# Mutating a nanobody against a PIN domain-containing protein

The target is a PIN domain-containing protein: MNYLLDTHTFLWFLEGNENLSDDARFAIENPNNISFISIASIWEIAIKLNLGKLRLDIKLEELKSEILKNGFEILPLDFEHVIGLSNLEAIHKDPFDRIIISQAICEKCIIISRDSNFNLYKNVNLLW

The starting nanobody, numbered sequentially along its chain, is: QVQLQESGGGLVQAGGSLRLTCALSERALSFRAWGWFRQPPGKEREFVASLATITGATHYTDSVKGRFTISRDNAENTLYLQMNSLKTEDTAVYYCAAVNNPHARTAEQYDYWGQGTQVTVSS

Predicted structure:
Amino acid sequence: MNYLLDTHTFLWFLEGNENLSDDARFAIENPNNISFISIASIWEIAIKLNLGKLRLDIKLEELKSEILKNGFEILPLDFEHVIGLSNLEAIHKDPFDRIIISQAICEKCIIISRDSNFNLYKNVNLLW
Amino acid sequence: QVQLQESGGGLVQAGGSLRLTCALSERALSFRAWGWFRQPPGKEREFVASLATITGATHYTDSVKGRFTISRDNAENTLYLQMNSLKTEDTAVYYCAAVNNPHARTAEQYDYWGQGTQVTVSS
């Protein structure tokens, strides 16, 4: 199965945070699955670090190698992902959520997110 | 080869404090969780505390929350457990452990173990 984590799910996984559901954690931990982290999530993390709203015990520059060592793949932003935004229903307003949704549709990934509003989009599959 | 070595155990009166230290070998693996377990007399190993290494987030079993503090020294590759307000029920062999899963909470989920250090709390 190909999964795309939203930013909160990724952070909760890194933290060992109990807000991460058991189903989400099992899906991420299963070595037969491929879990993607969008470059948009890394962008959002960089903003939160700069604003002092997020703390990491490693440098942001080190995060890429840690992501790869944990068996995640980084999903780059493609032109098709941006085109997909023009057709995306106006349910979410957060640009990071919106691009992650478009990427999941384009790349045929199941989104892992606690936000049940992801179920309102056509062609989105959600795990939580 | 990964090696974990505990120190700092001993005999202490109830209400006292101890600080346990765990050194990781120079050939460090990148672990996602570093933690402490304990084995009370006649019982199985139980989770005490862990630290998620990327974020610094800490987790504690309920019986030690507010009394024990897990921390690390990033430069020295060393993990600490500060144990305050010790009770006789804290008497156990304390183990340092590591794993590549920050959600691990059971002894079966941890891959690397130290030898243990005895903590004895007298009344």
């Amino acid at each position: 199965m190909n999964y795309l984590l939203d930013t909160h799910t990724f952070l909760w996984f890194l933290e060992g945070n109990e807000n991460l559901s058991d189903d989400a954690r099992f899906a991420i931990e299963n070595p037969n699955n491929i879990s993607f982290i969008s470059i948009a999530s890394i962008w959002e993390i960089a903003i939160k670090l700069n604003l002092g709203k997020l703390r990491l015990d490693i440098k942001l520059e080190e995060l890429k190698s840690e992501i790869l060592k944990n068996g995640f793949e980084i999903l780059p932003l493609d032109f098709e992902h941006v085109i997909g935004l023009s057709n995306l229903e106006a349910i979410h307003k957060d640009p990071f959520d919106r691009i992650i949704i478009s990427q999941a549709i384009c790349e045929k990934c199941i989104i892992i997110s606690r936000d049940s509003n992801f179920n309102l989009y056509k062609n989105v599959n959600l795990l939580w | 080869q990964v090696q974990l070595q505990e120190s700092g155990g001993g005999l202490v009166q109830a209400g006292g404090s101890l600080r346990l230290t765990c050194a990781l070998s120079e050939r460090a693996l990148s672990f996602r969780a570093w933690g402490w377990f304990r084995q009370p007399p006649g019982k199985e190993r139980e989770f005490v505390a862990s630290l998620a290494t990327i974020t610094g987030a800490t987790h504690y079993t309920d019986s030690v929350k507010g009394r024990f503090t897990i921390s690390r020294d990033n430069a020295e590759n060393t993990l600490y457990l500060q144990m305050n307000s010790l009770k006789t029920e804290d008497t156990a062999v304390y183990y340092c452990a590591a794993v590549n899963n920050p959600h691990a909470r059971t002894a079966e989920q941890y891959d690397y173990w130290g030898q243990g250090t005895q903590v004895t709390v007298s009344s």

All structures and outcomes here are a model's predictions, unverified by experiment.

## 1. T53N, I54S and P102V

With T53N, I54S and P102V, predicted binding falls far below that of the parent, the best design so far. The binder's I54, in CDR2, rests against target L14, I58 and E66, while its P102, in CDR3, meets target L14 and G16. The variant cannot be placed reliably. Losing isoleucine's nonpolar bulk is a plausible cause, though any of the mutations could contribute.

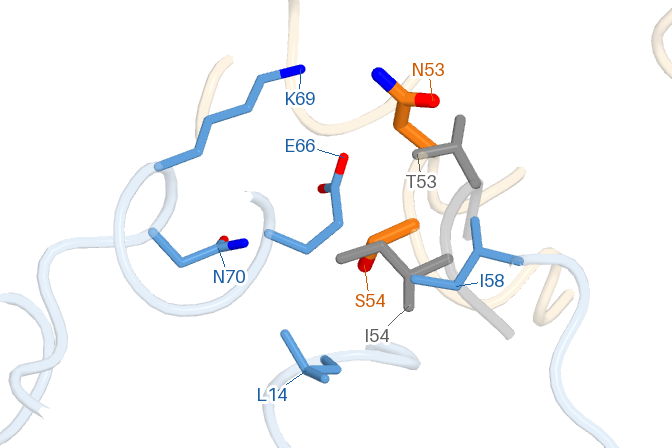
I54S and T53N near target L14, I58 and E66, with old side chains gray, new ones orange and target residues blue. Dashes in these pictures mark polar contacts in a single prediction; a bond that most other predictions lack is treated as absent in the text.

## 2. A57G and H103D

A57G with H103D is predicted to reduce affinity sharply. The binder's A57 touches target E15. Its H103 hydrogen-bonds to the backbone of target F13 and lies against F13, G16, L20 and R25. No dependable complex emerges, perhaps because a short, charged aspartate suits this partly nonpolar site poorly.

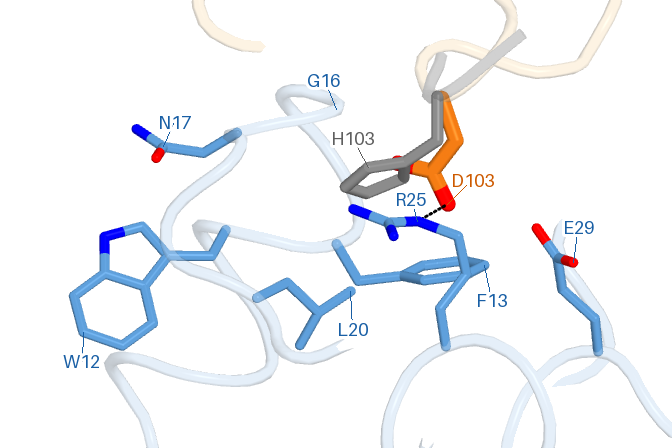
H103D with target F13, G16, L20 and R25.

## 3. W34I

The W34I variant is predicted to bind more strongly and becomes the parent. Neither side chain at this CDR1 position makes lasting contact with the target, so contacts do not explain the gain. It may act indirectly, through the nanobody's own packing.

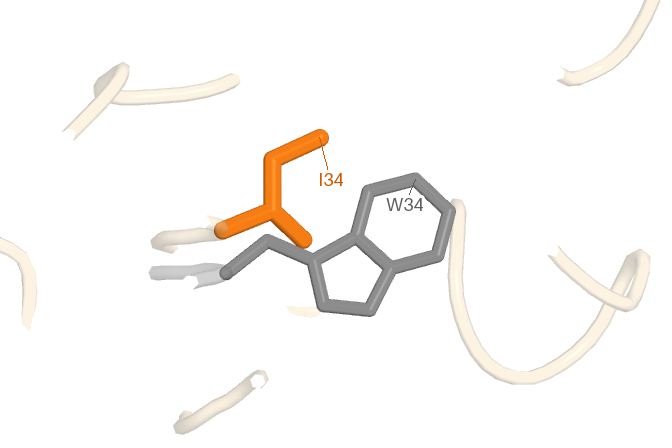
W34I, with no target residue close enough to draw.

## 4. G56D, N101I and P102G

Together, G56D, N101I and P102G badly hurt predicted binding. In the parent, G56 and N101 graze target D57 and E29, respectively, and P102 sits against target G16. The variant's placement is uncertain. Aspartate could repel target D57, and replacing proline with glycine could loosen CDR3.

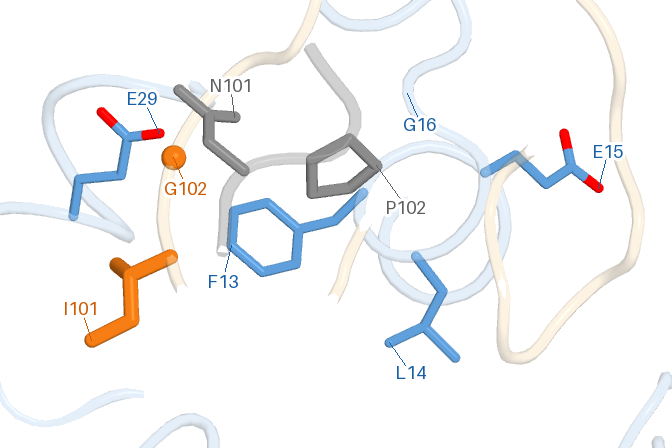
P102G and N101I laid onto the parent's pose, near target L14, G16 and E29.

## 5. I54E, T55R and H59V

The combination I54E, T55R and H59V seems, in the model, very damaging to binding. It puts charges where the binder's I54 and T55 both meet target L14, and removes the side chain through which binder H59 hydrogen-bonds to the backbone of target E15. Any of these could explain why no convincing complex forms.

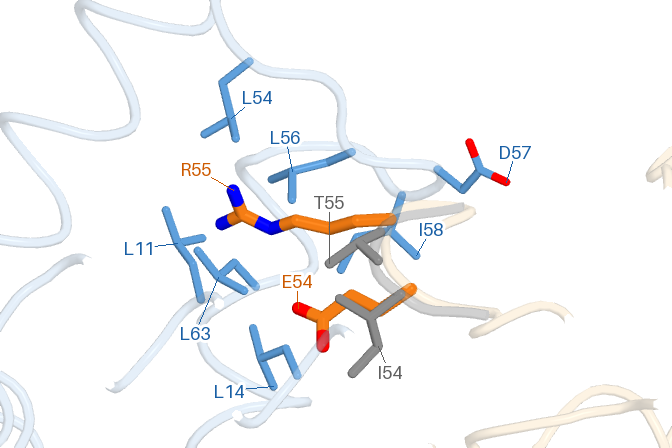
I54E and T55R laid onto the parent's pose, near target L14, L56, D57 and I58.

## 6. P102A and H103F

With P102A and H103F, predicted binding surpasses the parent's, and both are carried forward. The binder's A102 only brushes target residues F13 to G16. Its F103 gives up histidine's hydrogen bond but lies against target F13, G16, N17, L20 and R25. Broader packing by the nonpolar ring probably outweighs the lost bond, although neither mutation is tested alone.

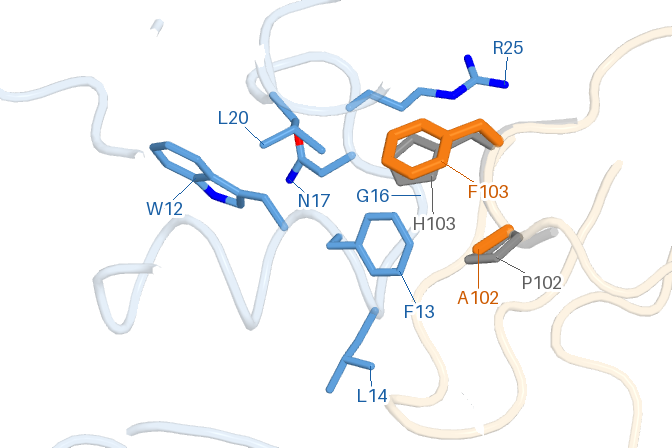
H103F and P102A with target F13, G16, N17, L20 and R25.

## 7. L29D, A57G and E108S

L29D, A57G and E108S are predicted to reduce affinity, so the parent stays. Binder positions 29 and 108 have no stable target contact before or after. Glycine at binder position 57 keeps only a trace of alanine's contact with target E15, which is too little evidence to assign the loss.

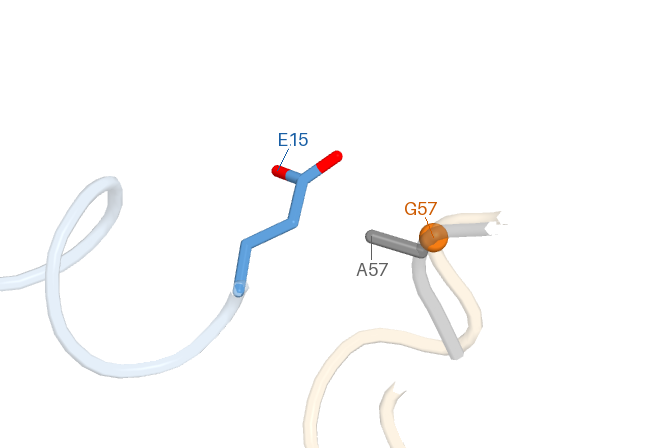
A57G beside target E15.

## 8. L51Q, A57G and A102P

The variant with L51Q, A57G and A102P is predicted to be a stronger binder and becomes the parent. The binder's Q51, like the leucine before it, scarcely reaches target D57, and its G57 again loosens contact with target E15. The restored P102 settles against target E15 and G16 and may stiffen CDR3. Credit cannot be divided, but A57G is evidently compatible with a gain.

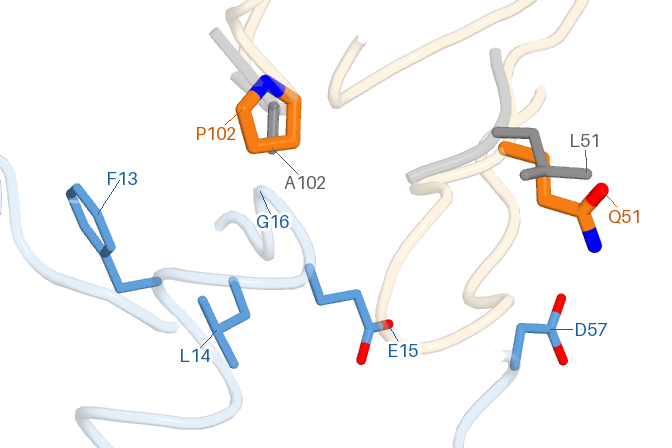
A102P and L51Q with target E15, G16 and D57.

## 9. Q51M and F103I

Q51M with F103I greatly hurts predicted binding, leaving no trustworthy pose. The binder's Q51 is marginal to the interface, whereas its F103 covers target F13, G16, L20 and R25. F103I is therefore the likelier cause: branched isoleucine is hydrophobic but cannot offer a flat ring.

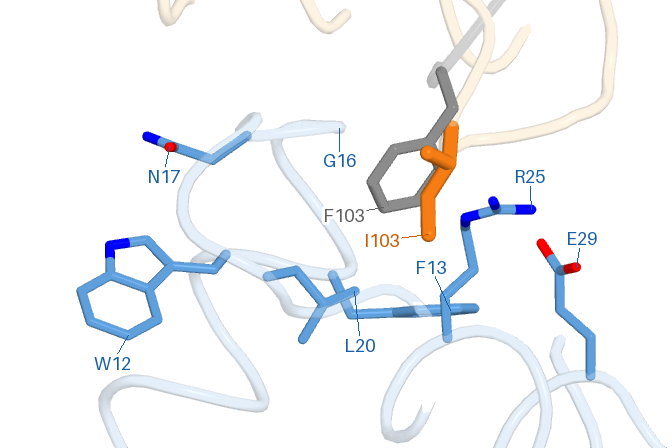
F103I with target F13, G16, L20 and R25.

## 10. G56N and F103M

In the model, G56N with F103M appears to weaken binding severely. The binder's N56 gains a hydrogen bond to target D57, as does its N74, and M103 reaches all of phenylalanine's partners plus target N17. However, binder P102 loses target E15 and G16, binder T55 loses target L56, and binder R32 nears the like-charged target K69. The interface seems to shift, at a cost the new contacts do not repay.

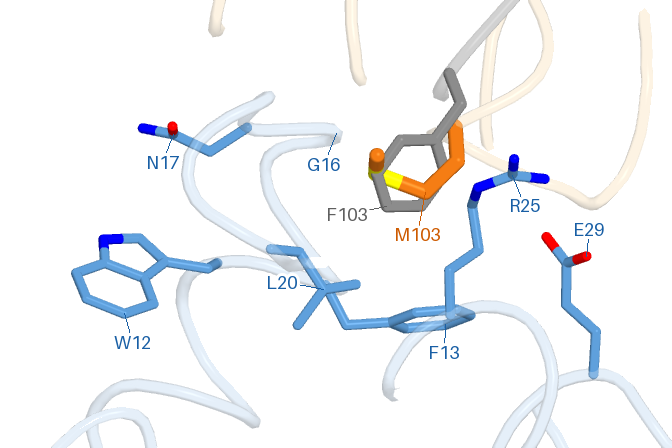
F103M with target F13, G16, N17, L20 and R25.

## 11. T53V, I54V and G56Y

With T53V, I54V and G56Y, predicted binding trails the parent's. Binder position 53 stays peripheral, while Y56 lies along target R55, L56 and D57 and hydrogen-bonds to D57. The shorter V54 keeps its backbone hydrogen bond to target D57 and its contact with I58, but loses L14 and E66. That loss, with binder R32 again approaching target K69, may outweigh tyrosine's additions.

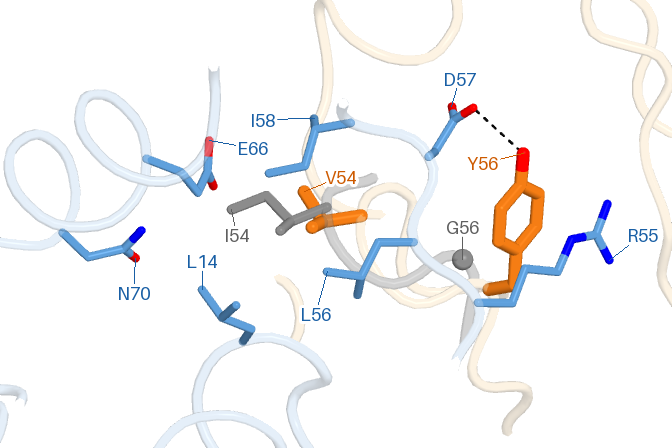
I54V and G56Y with target L14, R55, L56, D57 and I58.

## 12. T55Y

T55Y is predicted to reduce affinity greatly. Tyrosine keeps threonine's contacts with target L14, E15 and L56 and adds target L11, L54 and R55. Binder G56 gains a backbone hydrogen bond to target D57, but binder P102 parts from target E15. The ring may be too bulky to let both binder loops seat properly.

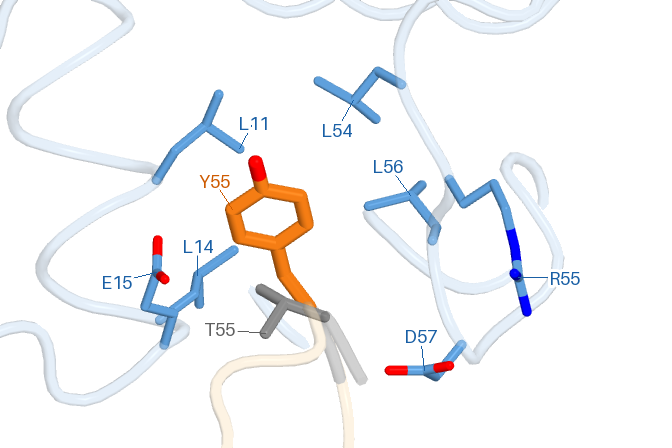
T55Y with target L11, L14, E15, L54, R55 and L56.

## 13. G57R

The G57R variant is predicted to be a weaker binder than the parent. Arginine makes fuller contact with target E15 than glycine does, yet forms no salt bridge. The contacts do not explain the loss; confining a long, charged side chain may cost more than it returns.

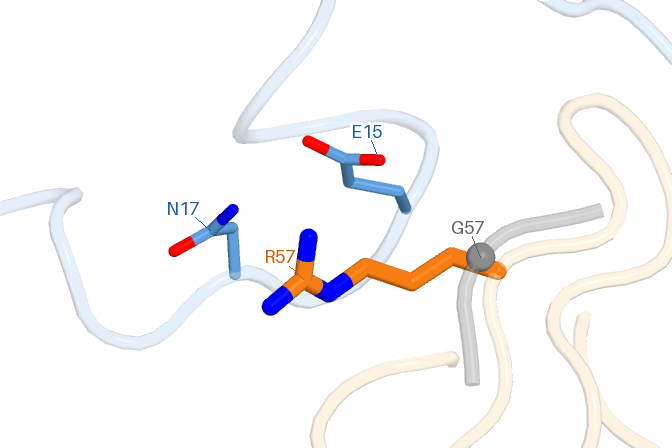
G57R with target E15 and N17.

## 14. N101S and D111Q

N101S with D111Q is about neutral for predicted binding, and the parent is kept. Both mutations lie in CDR3, where position 101 just skims target R25 and position 111 makes no lasting target contact, before or after. These peripheral sites seem to tolerate the polar replacements.

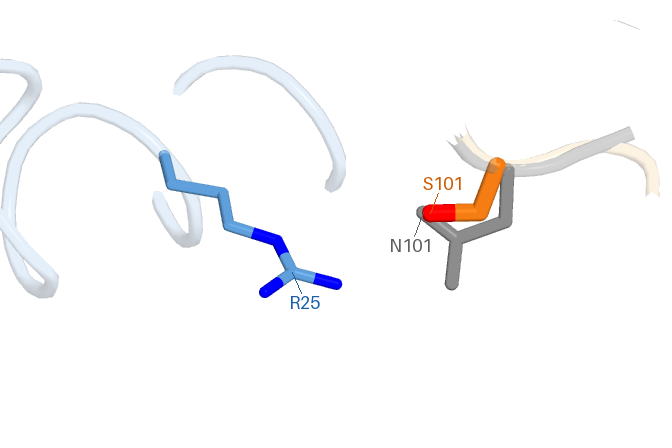
N101S beside target R25.

## 15. I54K

I54K looks highly detrimental to predicted binding, and the variant finds no reliable placement. Lysine might seem a good partner for target E66, but isoleucine also covers the nonpolar target L14 and I58. This lone mutation suggests that the site needs hydrophobic bulk, consistent with the losses in variants carrying serine, glutamate or the smaller valine.

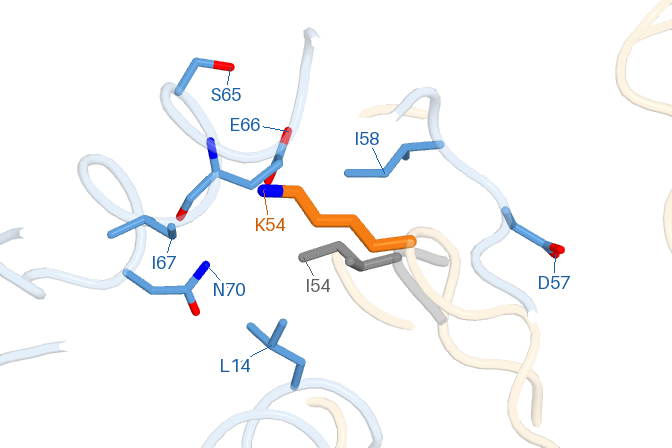
I54K laid onto the parent's pose, near target L14, D57, I58 and E66.

## 16. T53I and R105V

With T53I and R105V, predicted binding drops far below the parent's. Binder position 53 still only grazes target D57 and I58. Valine at CDR3 position 105 forfeits arginine's salt bridge with target E18 and its hydrogen bond to the backbone of target G16. This probably drives the loss, which a new hydrogen bond from binder N74 to the target D57 backbone does not offset.

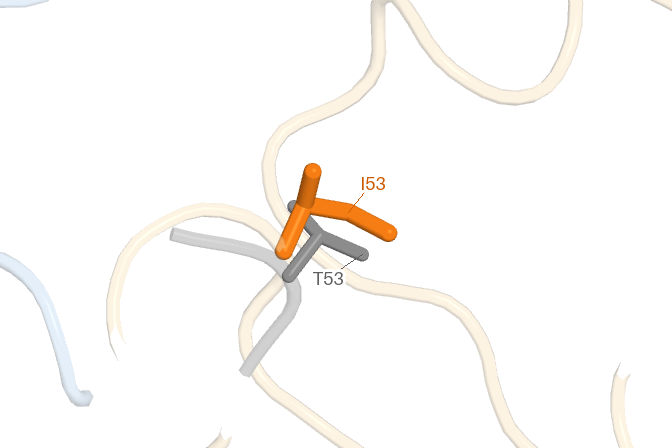
T53I, with no target residue close enough to draw.

## What the predictions favor

The best design comes from trial 8 and carries W34I, L51Q, A57G and H103F. It is predicted to bind far better than the starting nanobody, with a confidently modelled interface.

Its sequence is: QVQLQESGGGLVQAGGSLRLTCALSERALSFRAIGWFRQPPGKEREFVASQATITGGTHYTDSVKGRFTISRDNAENTLYLQMNSLKTEDTAVYYCAAVNNPFARTAEQYDYWGQGTQVTVSS

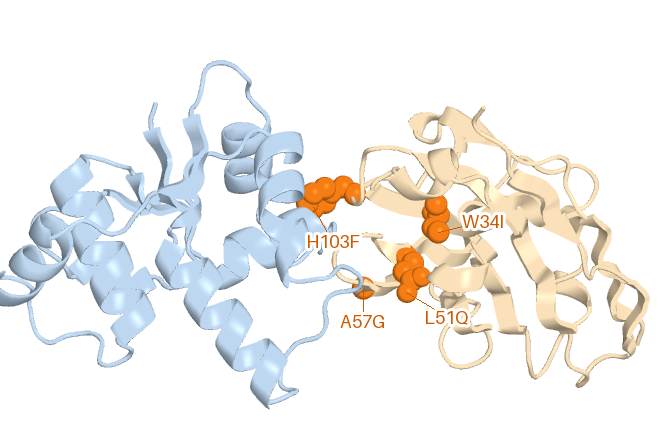
The final complex, with the target pale blue, the binder pale orange and side chains that differ from the start as orange spheres.

In CDR2, the predictions favor isoleucine at 54 against target L14, I58 and E66, and compact threonine at 55 against target L14, E15 and L56. They also favor glycine at binder position 56 and a small residue at 57. In CDR3, they favor proline at 102 over target E15 and G16, an aromatic ring at 103 against target F13, L20 and R25, and arginine at 105 for target E18 and the G16 backbone. The evidence for 56 and the CDR3 positions comes only from combined mutations.

Three untouched or retained polar contacts complete the modelled interface: binder R32 with target N70, binder H59 with the target E15 backbone, and framework R72 in a salt bridge with target D57. Away from the contact surface, isoleucine is favored over tryptophan at binder position 34.

The predictions argue against charged or smaller residues at 54, bulky ones at 55 to 57, non-aromatic ones at 103 and removal of R105. Added contacts appear to be a poor trade when they disturb existing ones.